# Mutating a minibinder against a Bacteroidales integrase

The starting design is a 76-residue minibinder that lays two helices against a site-specific integrase from Bacteroidales, possibly a single domain of it. All structures and binding effects here are computed predictions, not experimental findings.

Target sequence: MATFRFELDHKPTRNKTYNLYLMVTAAGKRIKKKTGIQLKRIDDFNPQCKGNNWIRANVPDAKVLDEQLCLMLAQANDAYQELASDGDVSFC

Starting design: MSEKLESFKSFEELSREARRRLREAERRIPEGSGRKRRRARLLADFAQYVFALMDGDIEGANKILRKIDRFIDKLQ

Predicted starting complex, target first:
Amino acid sequence: MATFRFELDHKPTRNKTYNLYLMVTAAGKRIKKKTGIQLKRIDDFNPQCKGNNWIRANVPDAKVLDEQLCLMLAQANDAYQELASDGDVSFC
Amino acid sequence: MSEKLESFKSFEELSREARRRLREAERRIPEGSGRKRRRARLLADFAQYVFALMDGDIEGANKILRKIDRFIDKLQ
């Protein structure tokens, strides 16, 4: 079973920012992809958000960033669901 | 010959071929104690395929599909 989520890397870049990753865990393996979004503070990311509010509201362009993350998550879920779309295949 | 090099040129082709491989692998994975482990490896490869697709990396996606083909060929 695969579940896509976002995770912030707590190891800073050379520019003192933090990379935000799209993550999937498949039976104990962690596969990640850079989102292209970097945050200046660890506290700018809320992994326990409800309703797609991952980026703290006082971050510049937070709503735009949340929309980008929402689209990336939808793209990943749609691609994965298309793999299982004929109904004969279960990832459970 | 399992070394026939298939290279798919569009995301529609890739998606169709990925689904075919998933169905074939699910059909060929034996029931029993090793099934969860084999399914986990398969799911990890398909997750990497999804990420290659999201990057527009058609070459990377094709390489992952070939890796899945080798996995399927080892199944009884």

The binder's first helix runs along the target's Glu82, Leu83 and the following loop. Its second crosses a largely nonpolar surface of strands and helix, with Asp55 forming a salt bridge to target Lys33. All mutations are in the binder, and each variant is built on the best design so far.

## Lysine in place of Arg23, glycine in place of Ala40

Arg23 pairs with target Asp86, and Ala40 rests on target Ala27. What happens to binding with these mutations?

Prediction: Binding stays about the same, and neither is kept. Lysine preserves the salt bridge, while glycine gives up a small contact that may matter little.

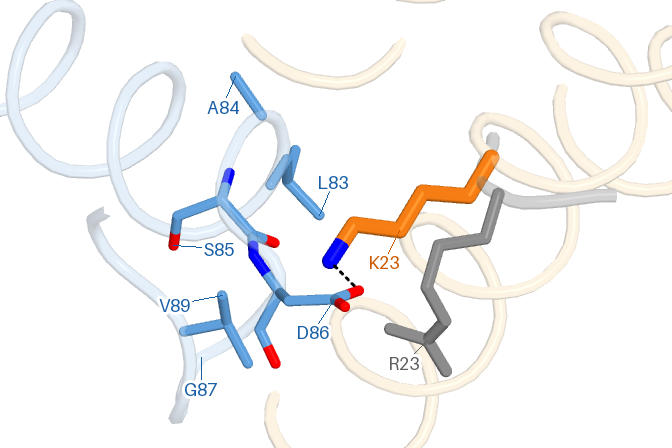
Lysine in place of Arg23 near target Asp86, with the old side chain gray, the new one orange and target residues blue. In every panel, a dashed line is a polar contact in that particular model; some don't hold up in repeat predictions, and the text doesn't count them.

## Isoleucine in place of Ala47, lysine in place of Leu53

In the second helix, Ala47 touches target Val24, while Leu53 has no lasting contact. Is this variant a stronger binder than the best design so far?

Prediction: Yes, stronger, and both mutations carry forward. Ile47 reaches target Val24, Ile31 and Tyr80, and Lys53 lies on target Ala79 and pairs with Glu82. Fuller nonpolar packing and the new charge pair may both help.

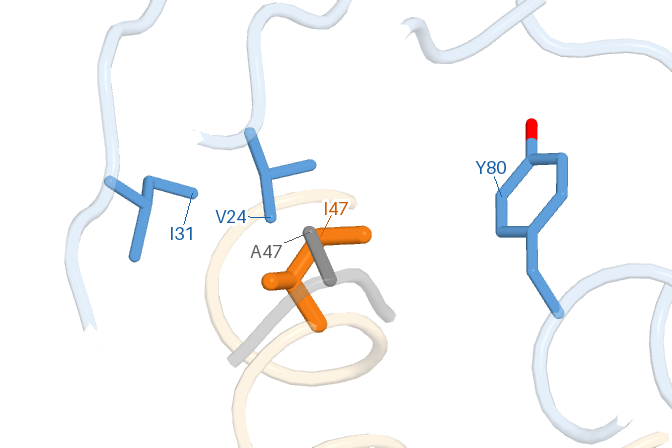
Isoleucine in place of Ala47, with target Val24, Ile31 and Tyr80.

## Histidine in place of Arg23, alanine in place of Ile47

Arg23 now lies against target Asp88, and Ile47 against target Val24, Ile31 and Tyr80. Is this variant worse at binding?

Prediction: Yes, worse. His23 moves to target Gly87 and Val89, and Ala47 keeps only Ile31, probably leaving that nonpolar patch underfilled.

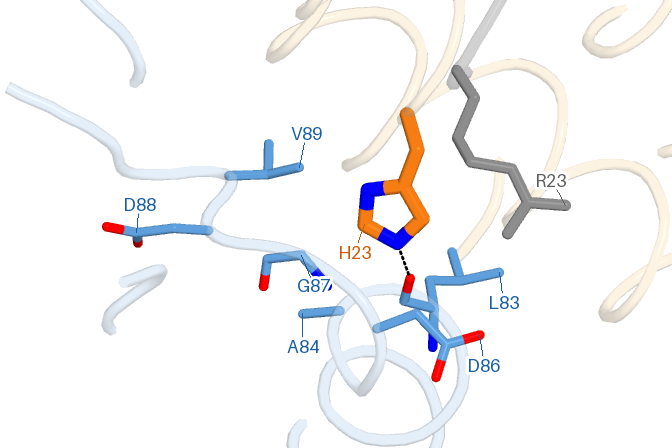
Histidine in place of Arg23, near target Gly87, Asp88 and Val89.

## Aspartate in place of Glu26, glutamate in place of Met54

Glu26 grazes target Val89 and Ser90. Met54 nestles among target Leu22, Lys33, Met72, Gln75 and Ala76. How does this variant rank against the best design so far?

Prediction: About level, so it is not kept. The binder shifts, and Asp26 sits near the like-charged target Asp88. Glu54 forms a salt bridge with target Lys33, perhaps offsetting the lost packing.

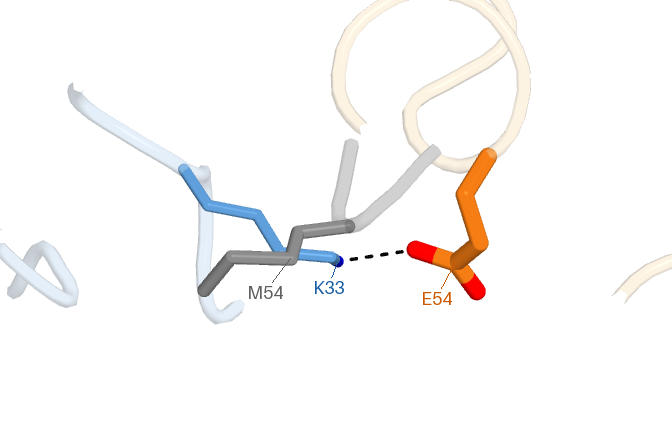
Glutamate in place of Met54 beside target Lys33, with the old binder laid onto the new pose.

## Glutamate in place of Arg19, alanine in place of Met54

Arg19, in the first helix, hydrogen-bonds to the backbone of target Glu82 and leans on Leu83. Met54 fills its niche by target Met72. What happens to binding?

Prediction: Binding decreases sharply. Glu19 loses the hydrogen bond, and Ala54 touches only target Gln75, with no salt bridge to compensate. Either loss could be responsible.

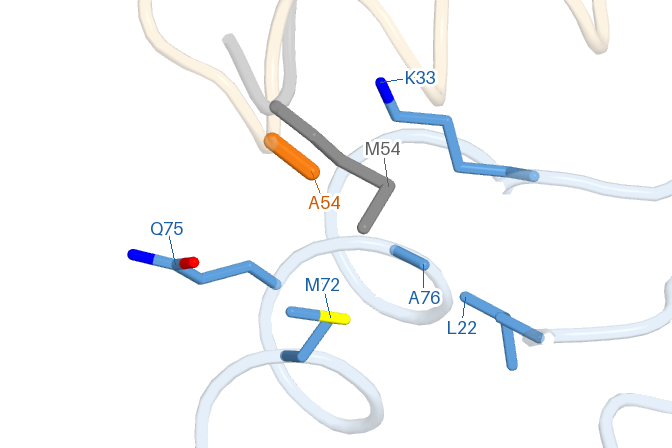
Alanine in place of Met54, with target Leu22, Lys33, Met72, Gln75 and Ala76.

## Lysine in place of Phe46, leucine in place of Lys53

Phe46 rests on target Leu83, and Lys53 pairs with target Glu82. Does this variant bind more strongly?

Prediction: No, about equally, and it is set aside. Lys46 lies along target Tyr80 and Leu83, presumably using its hydrocarbon stem. Leu53 cannot form the salt bridge, but the binder's Arg19 takes it over, which may cushion the loss.

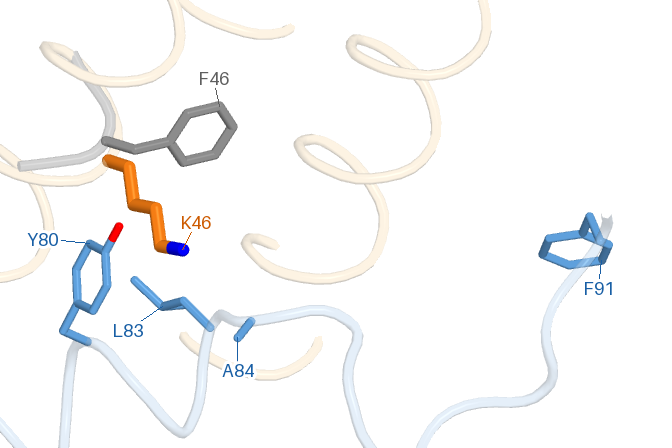
Lysine in place of Phe46, with target Tyr80 and Leu83.

## Lysine in place of Arg23, glutamate in place of Lys53

Arg23 touches target Asp88, while Lys53 meets target Ala79 and Glu82. Is this variant worse at binding?

Prediction: Yes, far worse. Lys23 only brushes target Asp86, and Glu53 puts a negative charge beside target Glu82. Repulsion is the likelier cause, since Lys23 was tolerated earlier.

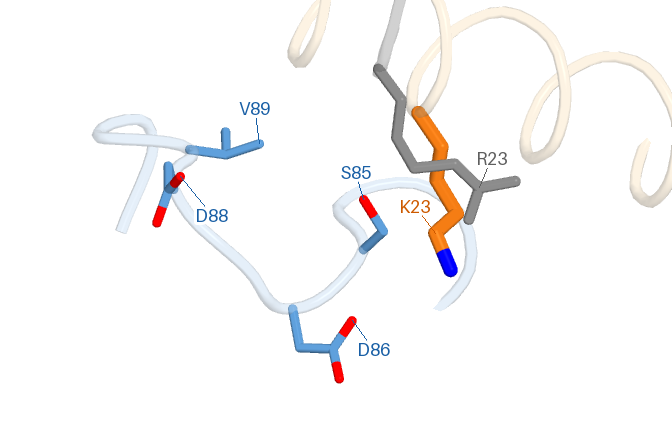
Lysine in place of Arg23, near target Asp86 and Asp88.

## Tyrosine in place of Glu26, asparagine in place of Leu42

Glu26 skims target Val89 and Ser90, and Leu42 skims target Phe91. Where does this variant rank?

Prediction: Far below the best design so far. Both new residues stay peripheral, and the binder's Ala40 and Leu43 lose touch with target Lys29 and Ala27. These small changes do not readily explain the drop.

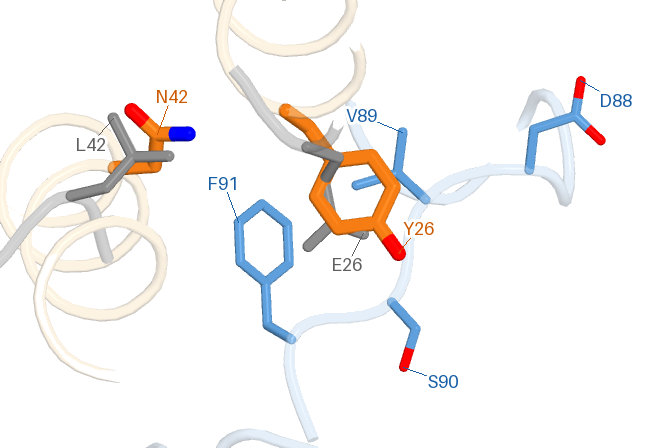
Tyrosine in place of Glu26 and asparagine in place of Leu42, near target Val89, Ser90 and Phe91.

## Histidine in place of Arg19, isoleucine in place of Leu22

Arg19 holds the backbone of target Glu82, and the binder's Leu22 sits on target Val89 and Phe91. What happens to binding?

Prediction: Binding falls steeply. Ile22 keeps both partners, but His19 bonds to the backbone of target Asp86 instead. Histidine may lack the reach for arginine's original contact.

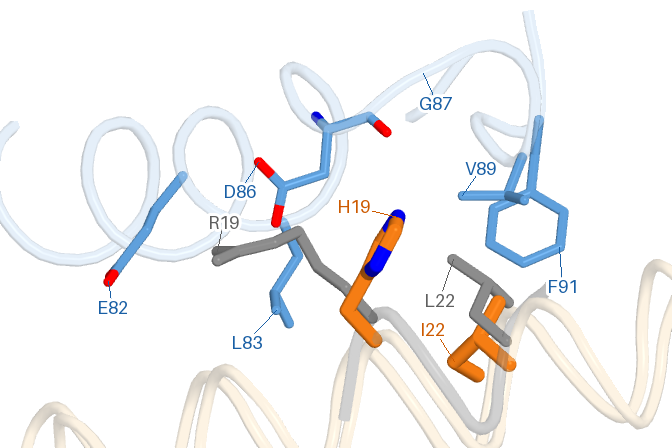
Histidine in place of Arg19 and isoleucine in place of Leu22, near target Glu82, Asp86, Val89 and Phe91.

## Tyrosine in place of Asp45, arginine in place of Lys53

Asp45 has no stable target contact, while Lys53 meets target Ala79 and Glu82. Is this variant a stronger binder?

Prediction: No, much weaker. Tyr45 finds no partner, and Arg53 retains lysine's contacts. The binder's Ile47 loses target Tyr80, but the contacts otherwise offer little explanation.

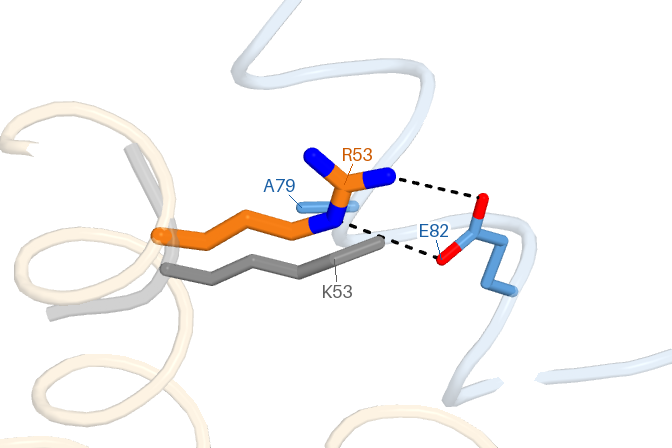
Arginine in place of Lys53, with target Ala79 and Glu82.

## Phenylalanine in place of Arg19, leucine in place of Arg39

Arg19 and Arg39 hydrogen-bond to the target backbone at Glu82 and Ser90, respectively. Is this variant worse at binding?

Prediction: Yes, far worse. Phe19 still rests on target Leu83, while Leu39 hardly reaches target Phe91. Neither side chain can donate a hydrogen bond, a plausible cost.

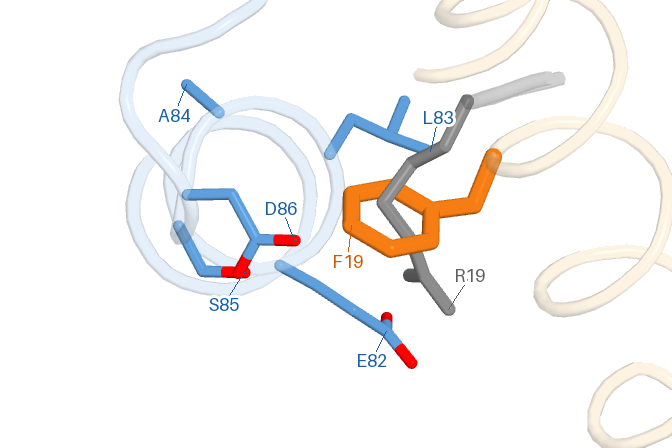
Phenylalanine in place of Arg19, near target Glu82 and Leu83.

## Glutamate in place of Phe46, histidine in place of Tyr49

Both original rings lie against target Leu83. How does this variant rank?

Prediction: Far below the best design so far, with no reliable placement on the target. Its contacts are therefore unknown, though more polar side chains may suit this leucine poorly.

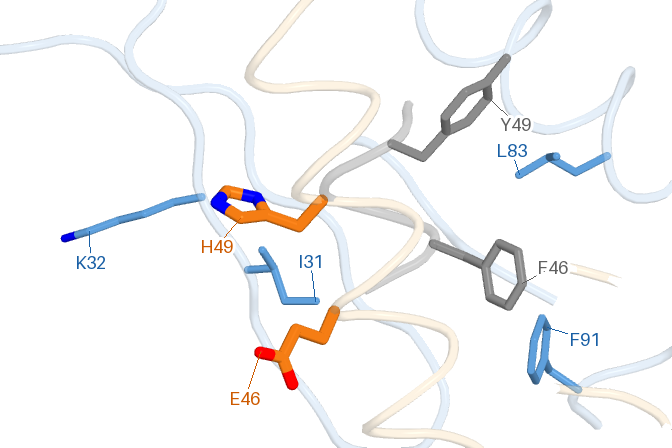
Glutamate in place of Phe46 and histidine in place of Tyr49, laid onto the earlier pose near target Leu83 and Phe91.

## Phenylalanine in place of Ala18, valine in place of Ile47

Ala18 grazes target Leu83, and Ile47 spans target Val24, Ile31 and Tyr80. What happens to binding?

Prediction: Binding decreases. Phe18 adds little contact, Val47 falls short of Tyr80, and the binder's Arg19 loses its backbone bond. As with alanine, position 47 seems underfilled.

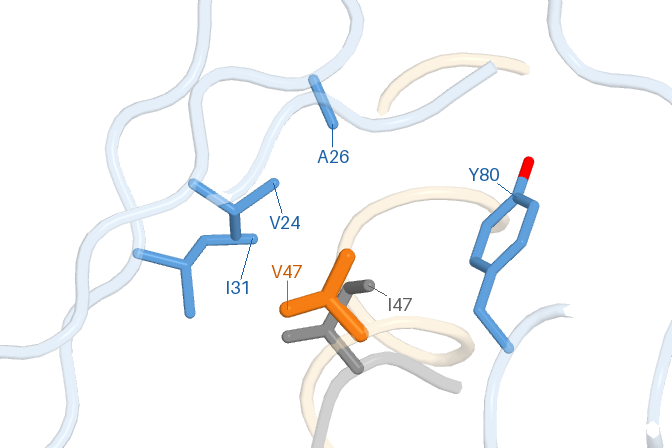
Valine in place of Ile47, with target Val24, Ile31 and Tyr80.

## Aspartate in place of Glu26, phenylalanine in place of Tyr49

Glu26 brushes target Val89 and Ser90, and Tyr49 rests on target Leu83. Does this variant bind more strongly?

Prediction: No, much more weakly. Asp26 touches Val89 and Phe49 keeps Leu83, so the contacts leave the drop unexplained.

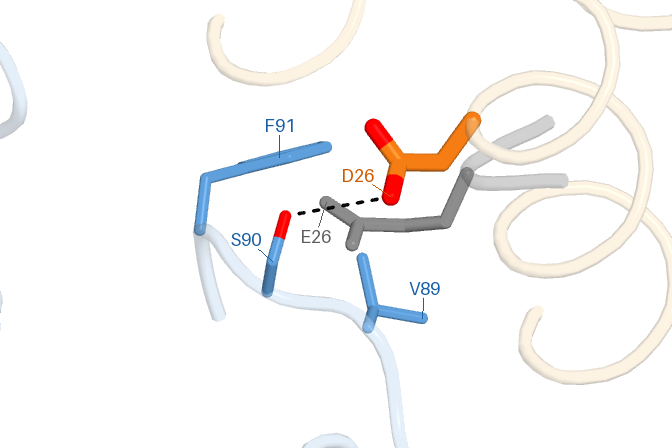
Aspartate in place of Glu26, near target Val89 and Ser90.

## Glutamate in place of Lys4, leucine in place of Ala40

Lys4, in a loop, has no lasting target contact, while Ala40 touches target Lys29. Is this variant worse at binding?

Prediction: Yes, worse. Glu4 also finds no partner. Leu40 takes over target Ala27 from the binder's Leu43, suggesting crowding.

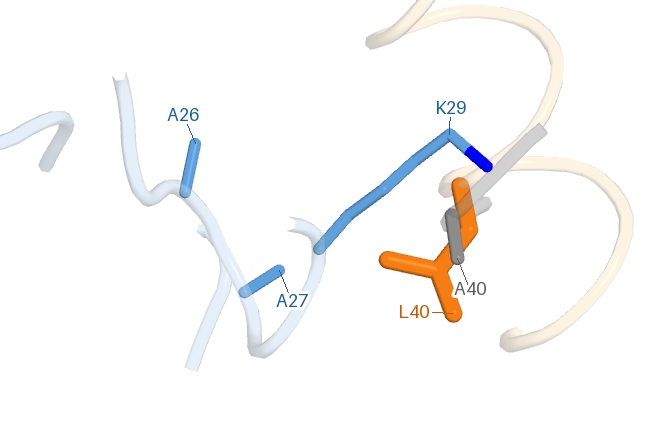
Leucine in place of Ala40, near target Ala27 and Lys29.

## Glutamine in place of Arg39, serine in place of Phe51

Arg39 contacts target Ser90 and Phe91. Phe51 covers target Val24, Ile31, Lys32 and Lys33. Where does this variant rank?

Prediction: Far below the best design so far. Gln39 scarcely reaches the target. Ser51 hydrogen-bonds to Lys33, probably a poor trade for the ring's broad packing.

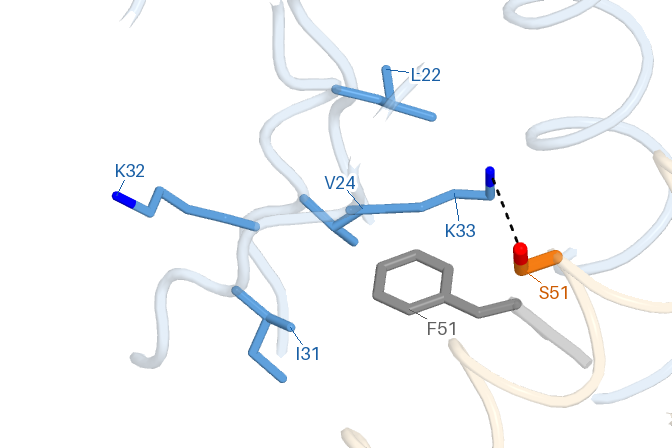
Serine in place of Phe51, with target Val24, Ile31, Lys32 and Lys33.

## Tyrosine in place of Arg39, methionine in place of Phe46

Arg39 bonds to the backbone of target Ser90, and Phe46 leans on target Leu83. What happens to binding?

Prediction: Binding increases, and both mutations carry forward. Tyr39 has no consistent contact here, so arginine's bond appears dispensable. Met46 touches target Tyr80 as well as Leu83, and its flexible, nonpolar chain may fit better.

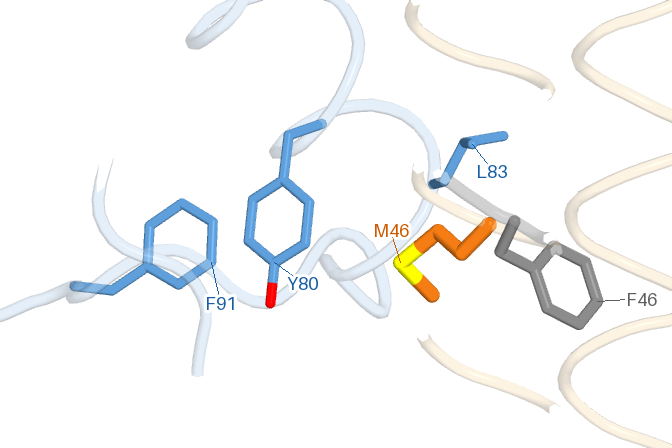
Methionine in place of Phe46, with target Tyr80, Leu83 and Phe91.

## Arginine in place of Val50, alanine in place of Phe51

Val50 sits against target Ala76, Ala79 and Tyr80, while Phe51 covers the strands around target Ile31. Is this variant a stronger binder?

Prediction: No, much weaker, and its position on the target is uncertain. Adding a bulky charge and removing a ring probably disrupts the nonpolar center of the interface.

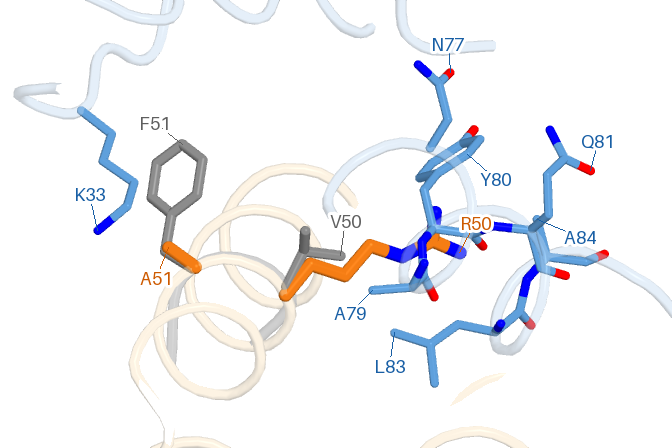
Arginine in place of Val50 and alanine in place of Phe51, laid onto the earlier pose near target Lys33, Ala79 and Tyr80.

## Lysine in place of Ser15, methionine in place of Leu43

Ser15 touches target Glu82, and Leu43 touches target Ala26 and Ala27. Is this variant worse at binding?

Prediction: No, it is better, and both mutations are kept. Met43 extends to target Phe91, while Lys15 brings a positive charge beside Glu82, though without a salt bridge. Either may contribute.

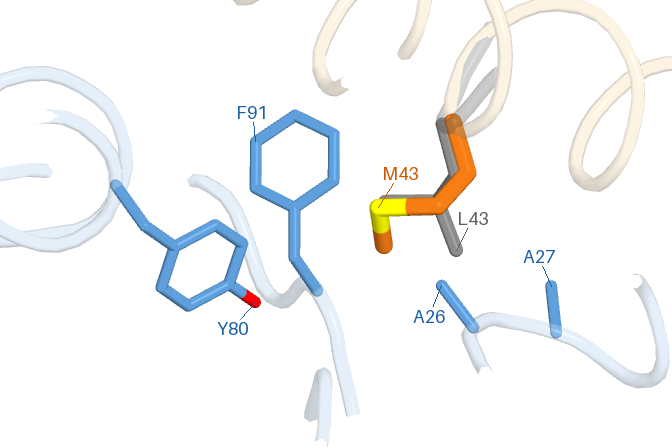
Methionine in place of Leu43, with target Ala26, Ala27 and Phe91.

## The resulting design

The best design overall carries Lys15, Tyr39, Met43, Met46, Ile47 and Lys53, and is predicted to bind far better than the start. In its confidently modelled interface, Tyr39 now rests on target Ala27 and Phe91 and hydrogen-bonds to the backbone from Ser90 to Cys92.

Final sequence: MSEKLESFKSFEELKREARRRLREAERRIPEGSGRKRRYARLMADMIQYVFAKMDGDIEGANKILRKIDRFIDKLQ

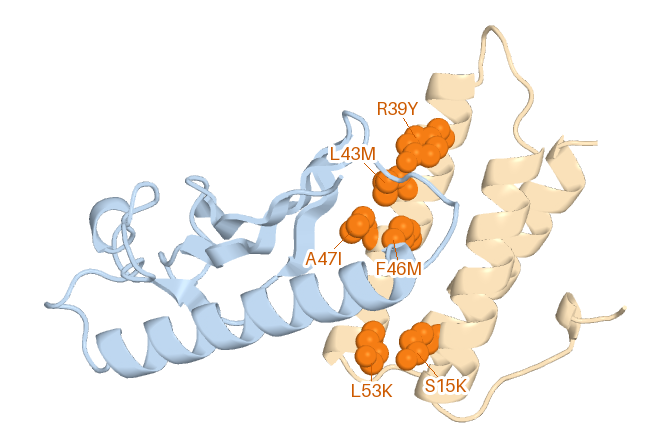
The final complex, with the target pale blue, the binder pale orange and the mutated side chains as orange spheres.

## What this target wants from a binder

Because the mutations came in pairs, individual preferences are inferences. The predictions favor a nonpolar face on the binder's second helix: isoleucine at 47 against target Val24, Ile31 and Tyr80, valine at 50, phenylalanine at 51, and methionines at 43 and 46 toward target Phe91 and Leu83. Met54 packs broadly, though a variant with glutamate there holds level.

Around target Glu82, they favor positive charge, with Arg19 bonding to the backbone, Lys53 forming a salt bridge and Lys15 nearby. They disfavor replacing Arg19 or Tyr49, shrinking 47 or 51, enlarging 40, and placing an acid at 46 or 53.